Substitution trials on a minibinder for a DUF5655 domain-containing protein

The target is a DUF5655 domain-containing protein from Cytophagales.
Target sequence: MTTVLDGFLNIIKEYTIIQDREDHKIRENKIKIIFSDSTILEATEIEIFSLKKRKYSYQWMDSNFQLLIRWDNALHHKHISSFPHHKHISDEKNIFDSHDISLKEVLEAISAKIKSQSAPPYST
Starting binder sequence, the first parent sequence: MTESDRNTGQAFASWVRMEREAQGLSDAEFQEALSAYASEVEDEEFDAITAAIREALGEPDMPLRRIR

The predicted pose of the binder on its target:
Amino acid sequence: MTTVLDGFLNIIKEYTIIQDREDHKIRENKIKIIFSDSTILEATEIEIFSLKKRKYSYQWMDSNFQLLIRWDNALHHKHISSFPHHKHISDEKNIFDSHDISLKEVLEAISAKIKSQSAPPYST
Amino acid sequence: MTESDRNTGQAFASWVRMEREAQGLSDAEFQEALSAYASEVEDEEFDAITAAIREALGEPDMPLRRIR
């Protein structure tokens, strides 16, 4: 999990490893990342190897812990075309299609949003 | 109970917590996954893992079914 962060150190202020558990049956990783704009990502990945499936939740929040975007594959929204993969934007009830997203892709999306906030008004 | 059994129970408990945070108390897919896992392990291991799940969640009466 932390190896992917090396490509994003320019936007990461600090990170804390909350859980790093692995044995021959399972892998569980949880990390908290604080970005240069003071927004926060809580990233959780769980694998139970015999099930051959990864469960994930990537929750991006502002400095007051208000939801910006959460990407997860919890099995609650069976009516969307990307089920079980979905994201919530600004509100738990605003649910949109997603894909089997990786932490790297999440960090790329966050990086793009942070950089767009600092772009000049006429930038291309 | 082995350390591996405890780790496996904690991973399942984290899965339950993740599902509950997303949808409240819906856990149907967790129950199906646990049943699939149960078909791959012996009864003693399954009992140890379910005990670990209940302990990690603080729910001593949580229904955890073995369907095989």
All structures and all binding outcomes below are computed predictions; none has been measured.

Trial 1. True or false: the substitution F12->Q strengthens predicted binding to the target.
Result: False; predicted binding gets weaker, and the parent sequence is kept. Binder residue F12 sits in helix 1 and packs against the target's I48, a strand residue. With Q12 the model does not settle on a dependable placement, so no new contacts can be read. A likely reason for the loss is polarity: glutamine is a poorer partner than an aromatic ring for a greasy isoleucine.

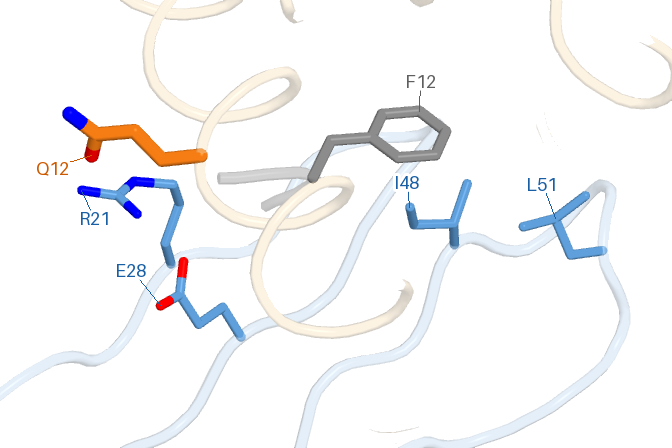
Close-up of F12->Q laid onto the parent pose, with the old side chain in gray, the new one in orange and the target's R21, E28, I48 and L51 in blue. Only one of the repeated predictions is pictured each time, with dashes for its possible hydrogen bonds; the text goes by what most predictions agree on, which may be fewer bonds.

Trial 2. What does the substitution E29->Y do to predicted binding?
Result: Nothing notable; predicted binding holds steady, and the parent sequence does not change. Binder residue E29, in helix 2, packs on the target's loop residue L75. Y29 keeps that contact, adds a side-chain hydrogen bond to the backbone of L75, and also packs on the target's H76 and K78. The larger side chain touches more of the target, yet no gain is predicted. Perhaps contacts at this loop contribute little.

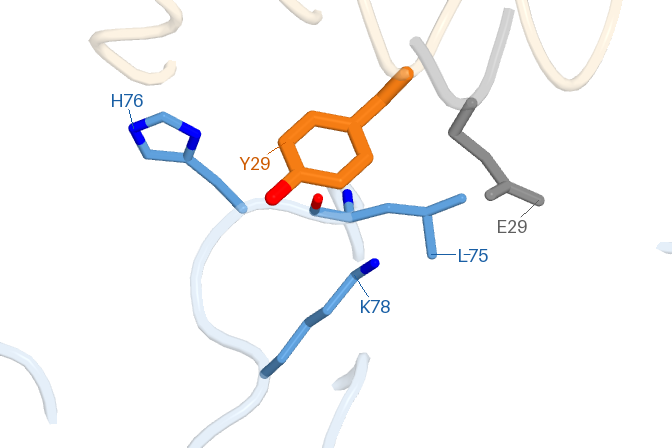
Close-up of E29->Y with the target's L75, H76 and K78.

Trial 3. State plainly whether S14->L is predicted to help or harm binding.
Result: Neither, really; the prediction is about level, and S14 stays in the parent sequence. In helix 1 of the binder, S14 hydrogen-bonds to the target's E28 and packs on its I46. The interface modelled with L14 is too uncertain to show what replaces these contacts. Leucine cannot hydrogen-bond through its side chain, but it could suit nearby I46, so a loss and a gain may offset each other. That is only an inference.

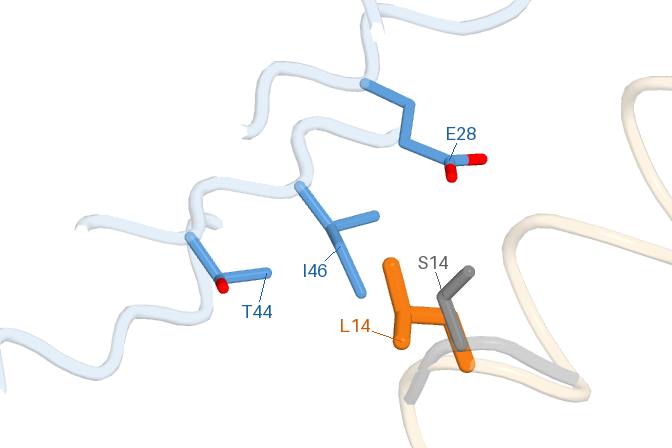
Close-up of S14->L with the target's E28, T44 and I46.

Trial 4. Would the D5->V + W15->R variant be a stronger or a weaker candidate for binding the target?
Result: Neither; it is predicted to be about equivalent, so neither substitution is carried forward. Both positions are in helix 1. D5 forms a salt bridge with the target's K25, and V5 keeps only a marginal contact there. W15 packs on the target's I48 and K55; R15 instead packs on I46 and S57, and its side chain hydrogen-bonds to the backbone of Y56. The binder also shifts. N7 and A11 lose their packing on I26, and Q10 its packing on R21, while S14 gains a hydrogen bond to K30 and E40 a salt bridge with K55. New contacts may compensate for lost ones, but the separate effects of the two substitutions remain unknown.

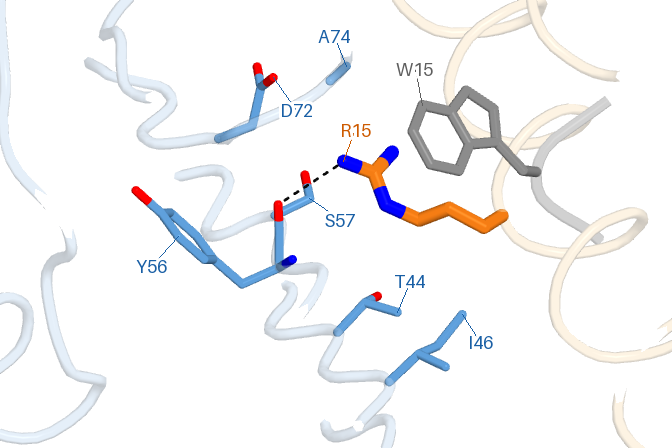
Close-up of W15->R, with the old binder laid onto the new pose and the target's T44, I46, Y56, S57, D72 and A74 shown.

Trial 5. After the substitution E29->Q, does predicted binding to the target go down?
Result: No, it stays about level, and E29 remains in the parent sequence. The packing of binder residue E29 on the target's L75 gives way to a hydrogen bond from the Q29 side chain to the backbone of L75. Glutamine removes the negative charge while staying similar in size. Like tyrosine at this position, it makes no notable predicted difference, which suggests that this edge of helix 2 is tolerant.

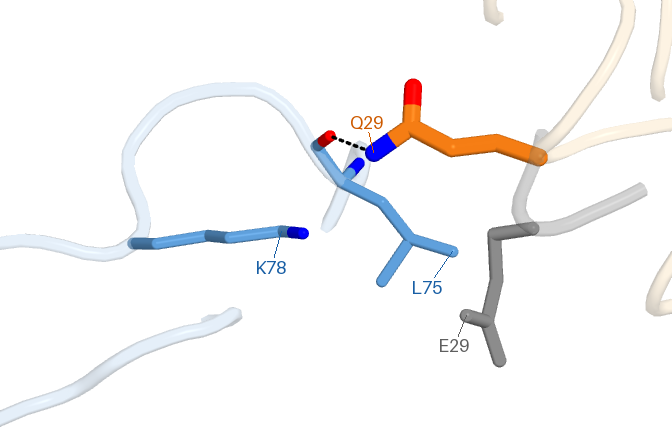
Close-up of E29->Q with the target's L75 and K78.

Trial 6. True or false: the substitution E19->L strengthens predicted binding to the target.
Result: False; predicted binding gets weaker, and the parent sequence is retained. Binder residue E19, in helix 1, forms a salt bridge with the target's K55 and a hydrogen bond to its H76. The position of L19 against the target cannot be trusted in the model. Whatever its exact placement, leucine has no charge to pair with K55 and no polar side-chain group for H76, which probably accounts for the loss.

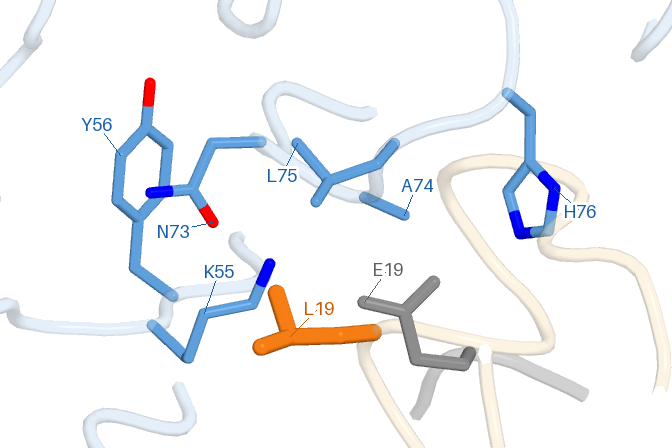
Close-up of E19->L laid onto the parent pose, with the target's K55, Y56, N73, A74, L75 and H76.

Trial 7. What does the substitution V41->F do to predicted binding?
Result: It strengthens predicted binding by a large margin, and F41 enters the parent sequence. V41 lies in a binder loop and has no lasting contact with the target. F41 packs on the target's I48 and L51. The binder shifts as well: S4 now packs on K25, A11 on E28 and F12 on K55, while N7 and A11 leave I26 and S14 loses its hydrogen bond to E28. The gain plausibly comes from a large aromatic side chain covering two greasy target residues that valine does not reach.

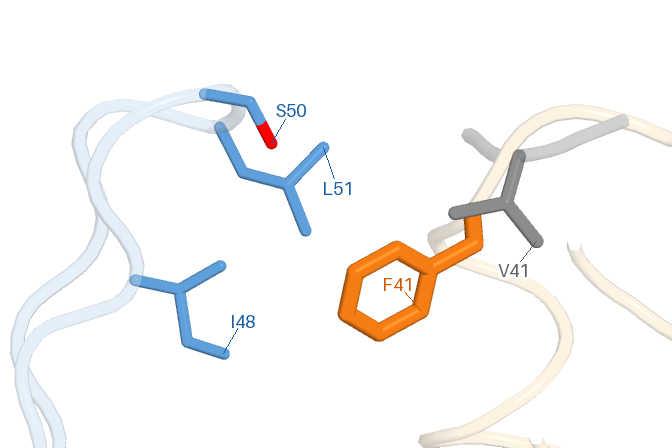
Close-up of V41->F, with the old binder laid onto the new pose and the target's I48, S50 and L51 shown.

Trial 8. State plainly whether L25->V is predicted to help or harm binding.
Result: It harms binding, and the predicted loss is large; L25 stays. This binder loop residue has no steady contact with the target, and V25 only grazes the target's H76. Elsewhere, A11 and F12 gain packing on I46, Q10 loses its packing on R21, and E19 comes close to D72, another negative charge. These mixed changes do not clearly explain so large a drop. The shorter side chain may disturb the binder's own packing, but the contacts cannot confirm it.

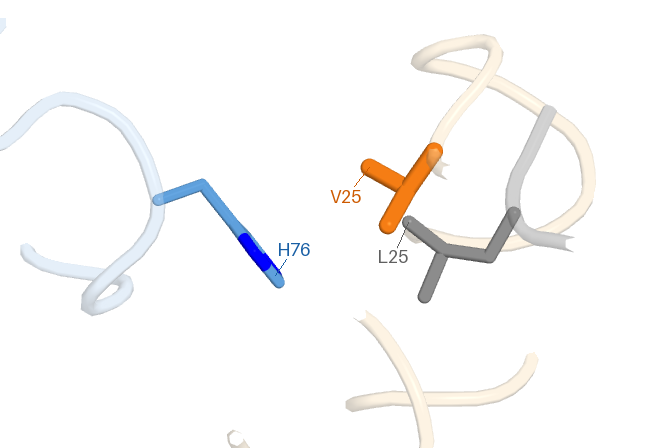
Close-up of L25->V with the target's H76.

Trial 9. Would the D47->P variant be a stronger or a weaker candidate for binding the target?
Result: Weaker, according to the prediction, so D47 is kept. This residue is in helix 3 of the binder and has no steady target contact before or after the change. The losses appear in helix 1: F12 no longer packs on the target's K55, W15 on T44, or M18 on S57. Proline often disrupts helices, so an indirect effect through the binder's shape is a reasonable inference.

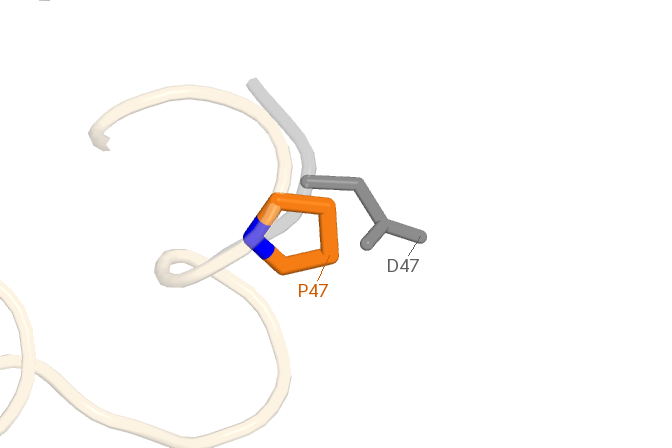
Close-up of D47->P, with no target residue near enough to be drawn.

Trial 10. After the substitution S4->K, does predicted binding to the target go down?
Result: Yes, it goes down, and by a large amount; the parent sequence keeps S4. Near the start of helix 1, binder residue S4 hydrogen-bonds to the target's D23 and packs on its K25. The model gives no reliable arrangement for K4. The site seems to suit a small polar side chain, and a long, positively charged lysine probably sits poorly beside the target's own positive K25, even with D23 nearby.

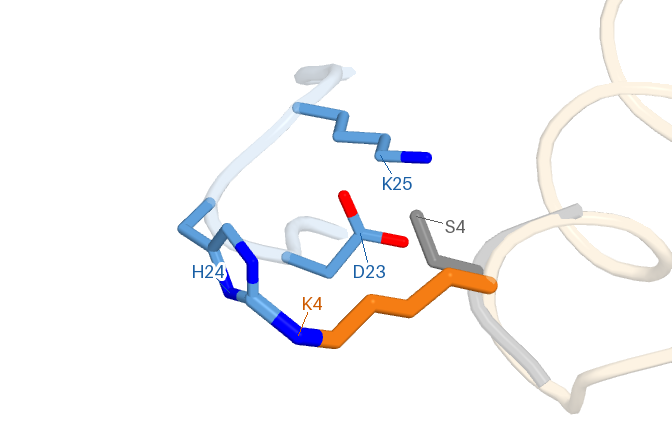
Close-up of S4->K with the target's D23, H24 and K25.

Trial 11. True or false: the substitution A11->L strengthens predicted binding to the target.
Result: False; predicted binding becomes far weaker, and A11 remains. In helix 1, the small A11 side chain packs on the target's E28. How L11 would sit there is left unresolved by the model. Leucine is much bulkier than alanine, so crowding between helix and target is the likely problem, although no modelled contact demonstrates it.

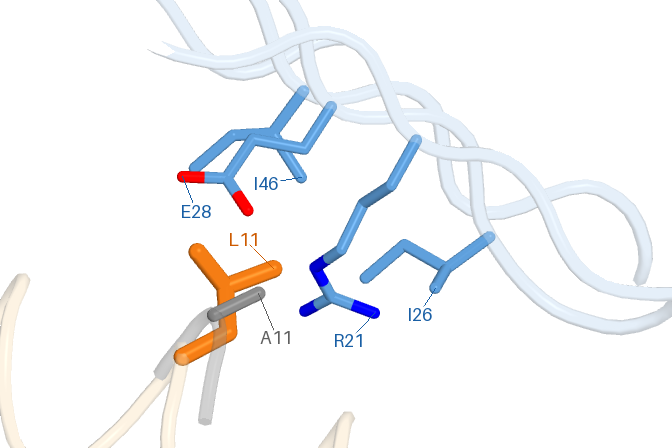
Close-up of A11->L with the target's R21, I26, E28 and I46.

Trial 12. What does the substitution S14->R do to predicted binding?
Result: It strengthens predicted binding, and R14 joins F41 in the parent sequence. Since the binder's earlier shift, S14 has had only slight contact with the target's E28. R14 forms a salt bridge with E28, though it also comes near R21, which carries the same charge. N7 gains a hydrogen bond to R21, while Q10 loses its packing there. The attraction between R14 and E28 probably outweighs the repulsion from R21.

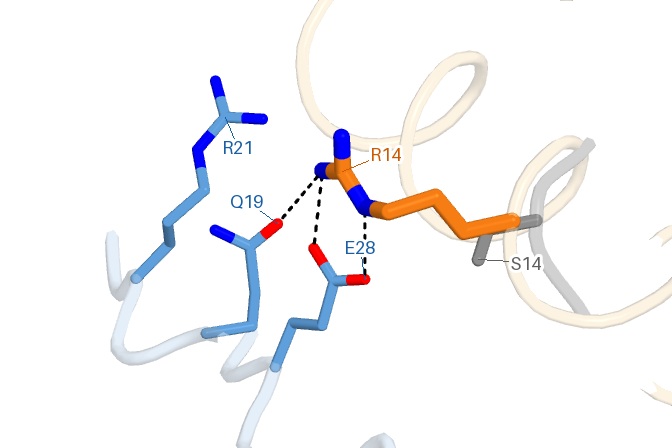
Close-up of S14->R with the target's Q19, R21 and E28.

Trial 13. State plainly whether Q10->R + A28->E is predicted to help or harm binding.
Result: It harms binding, with a large predicted loss, and neither substitution is kept. Binder residue Q10, in helix 1, hydrogen-bonds to the target's R21; R10 instead places a second positive charge near it. A28, in helix 2, has no steady target contact, and neither does E28 of the binder. M18 also stops packing on S57. Repulsion at R21 is a plausible cause, but this pair alone cannot divide the blame.

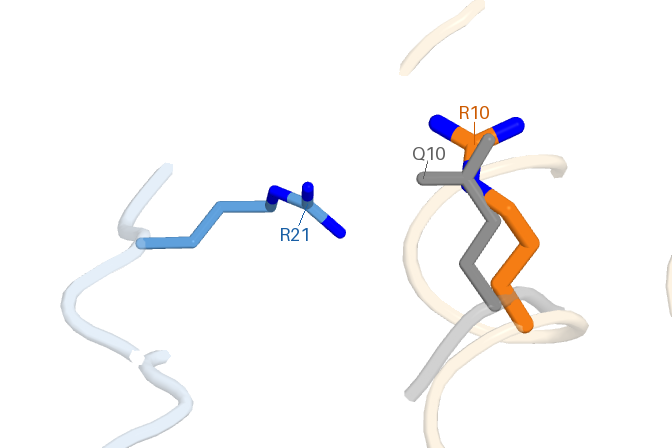
Close-up of Q10->R in the double variant, with the target's R21.

Trial 14. Would the Q10->R variant, with A28 left in place, be a stronger or a weaker candidate for binding the target?
Result: Much weaker, according to the prediction, so Q10 stays. The hydrogen bond to the target's R21 disappears, and R10 makes no steady target contact at all. Arginine is probably unwelcome beside another arginine, whereas neutral, polar glutamine can pair with it. This single substitution is enough for a large predicted loss; what A28->E does on its own remains untested.

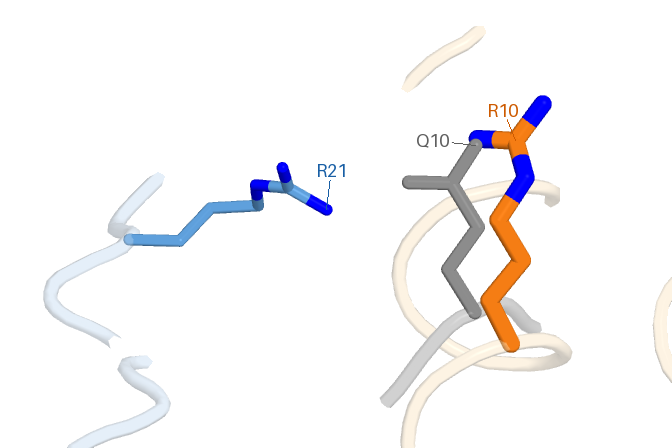
Close-up of Q10->R as a single substitution, with the target's R21.

Trial 15. After the substitutions T2->S + Y37->L, does predicted binding to the target go down?
Result: No, it goes up instead, and both substitutions enter the parent sequence. Residue 2, in a binder loop, has no steady target contact either way. Residue 37, in helix 2, packs on the target's K55 both as tyrosine and as leucine. Elsewhere, N7 loses its packing on R21 and E40 its salt bridge with K55. The listed contacts therefore do not explain the gain, and it cannot be assigned to either substitution.

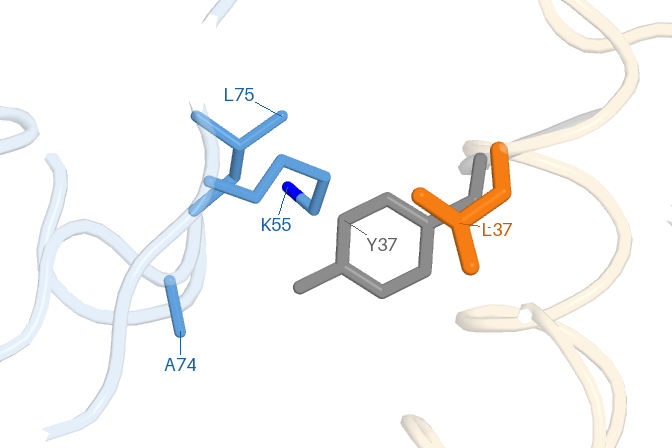
Close-up of Y37->L with the target's K55, A74 and L75.

Trial 16. True or false: the substitution W15->L strengthens predicted binding to the target.
Result: False; predicted binding becomes far weaker, and W15 is kept. In the current parent sequence, this helix 1 tryptophan packs on the target's T44, I46, K55, Y56 and S57. L15 reaches only T44 and I46. R14 also loses its hydrogen bond to Q19, and E40 its packing on K53, while N7 and Q10 gain contacts with R21. The likely reason is reach: leucine is too small to span the surface that tryptophan covers. The longer arginine in Trial 4 still contacted Y56 and S57.

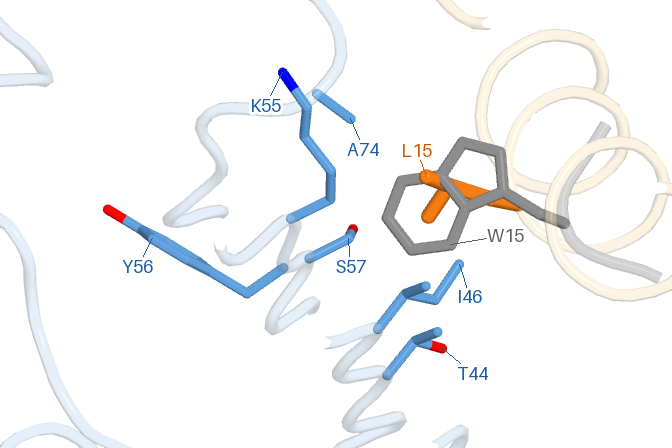
Close-up of W15->L with the target's T44, I46, K55, Y56, S57 and A74.

Trial 17. What does the substitution A11->S do to predicted binding?
Result: It weakens predicted binding greatly, and A11 stays in the parent sequence. A11 packs on the target's E28, and the model offers no trustworthy position for S11. Serine is only slightly larger than alanine, so bulk alone is a less convincing explanation here than it was for leucine. Its added polarity may be unfavorable in this tight spot, but the contacts do not settle the matter.

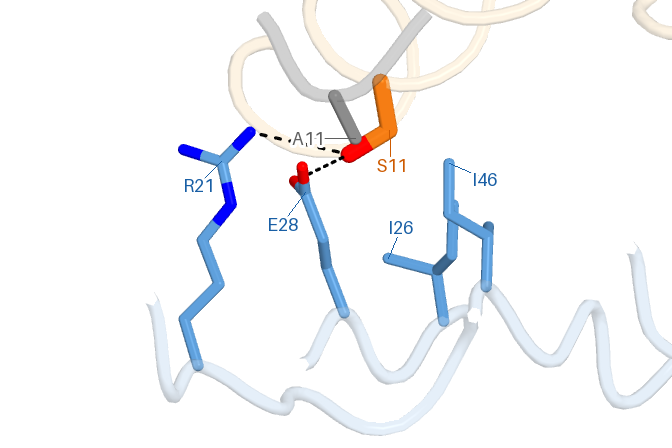
Close-up of A11->S with the target's R21, I26, E28 and I46.

Trial 18. State plainly whether S4->L + E45->T is predicted to help or harm binding.
Result: It harms binding, with a large predicted loss, and both parent residues are retained. L4 packs on the target's D23, H24 and K25, but the hydrogen bond from S4 to D23 is gone. In helix 3, E45 forms a salt bridge with K25, while T45 hardly makes contact. R14 also loses its contacts with Q19. Losing polar and charged pairing probably costs more than the added packing returns, though the two substitutions are not separated.

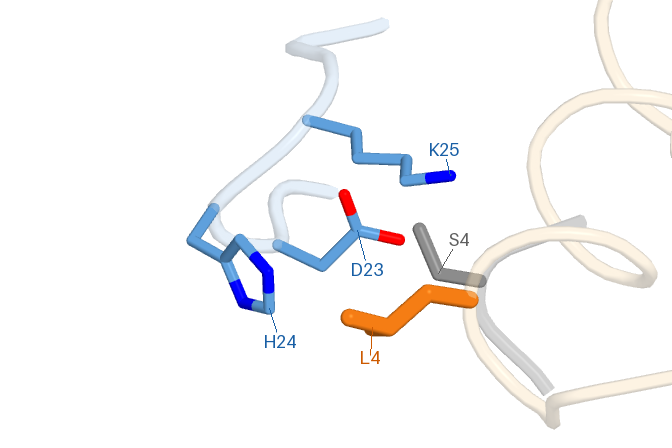
Close-up of S4->L with the target's D23, H24 and K25.

The best design overall is the parent sequence left after Trial 18. It carries T2->S, S14->R, Y37->L and V41->F, and its predicted binding is far better than that of the starting binder.
Final binder sequence: MSESDRNTGQAFARWVRMEREAQGLSDAEFQEALSALASEFEDEEFDAITAAIREALGEPDMPLRRIR

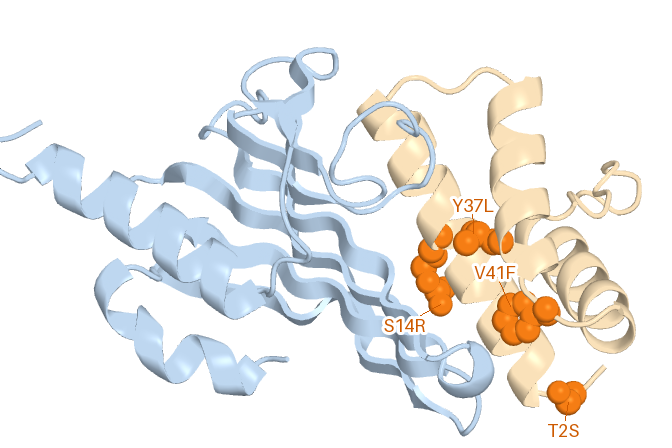
The whole final complex, with the target in pale blue, the binder in pale orange and the side chains that differ from the start as orange spheres.

What does this target want from a binder? The predictions favor large, greasy side chains over its strand surface. F12 and F41 of the binder meet the target's I48, and F41 also covers L51. W15 spans T44, I46, K55, Y56 and S57. Polar glutamine at 12 and short leucine at 15 are both predicted to weaken binding. Arginine at 15 held level in the starting binder, but only together with D5->V and a shifted pose.

Around the target's charged residues, the predictions favor matching partners. Position 14 gains from a positive side chain that can pair with E28, while leucine there was neutral. Position 10 favors neutral, polar glutamine beside R21, and arginine should be avoided. Near K25, the final binder places negative D5 and E45, but neither was tested alone. E19 mattered in the starting binder, where it paired with K55, though that contact is absent from the final interface.

Some positions call for small side chains. Serine at 4 suits D23 and K25; lysine is predicted to be harmful, and leucine was too, though only alongside E45->T. Alanine at 11 tolerates neither leucine nor serine. Position 29, by contrast, accepts glutamate, tyrosine or glutamine with little predicted change, so it is a poor place to look for gains.

Finally, residues without steady target contacts still deserve care. The predictions favor keeping L25 and avoiding proline at 47. The benefit of T2->S + Y37->L is best treated as a joint result until each substitution is tested separately.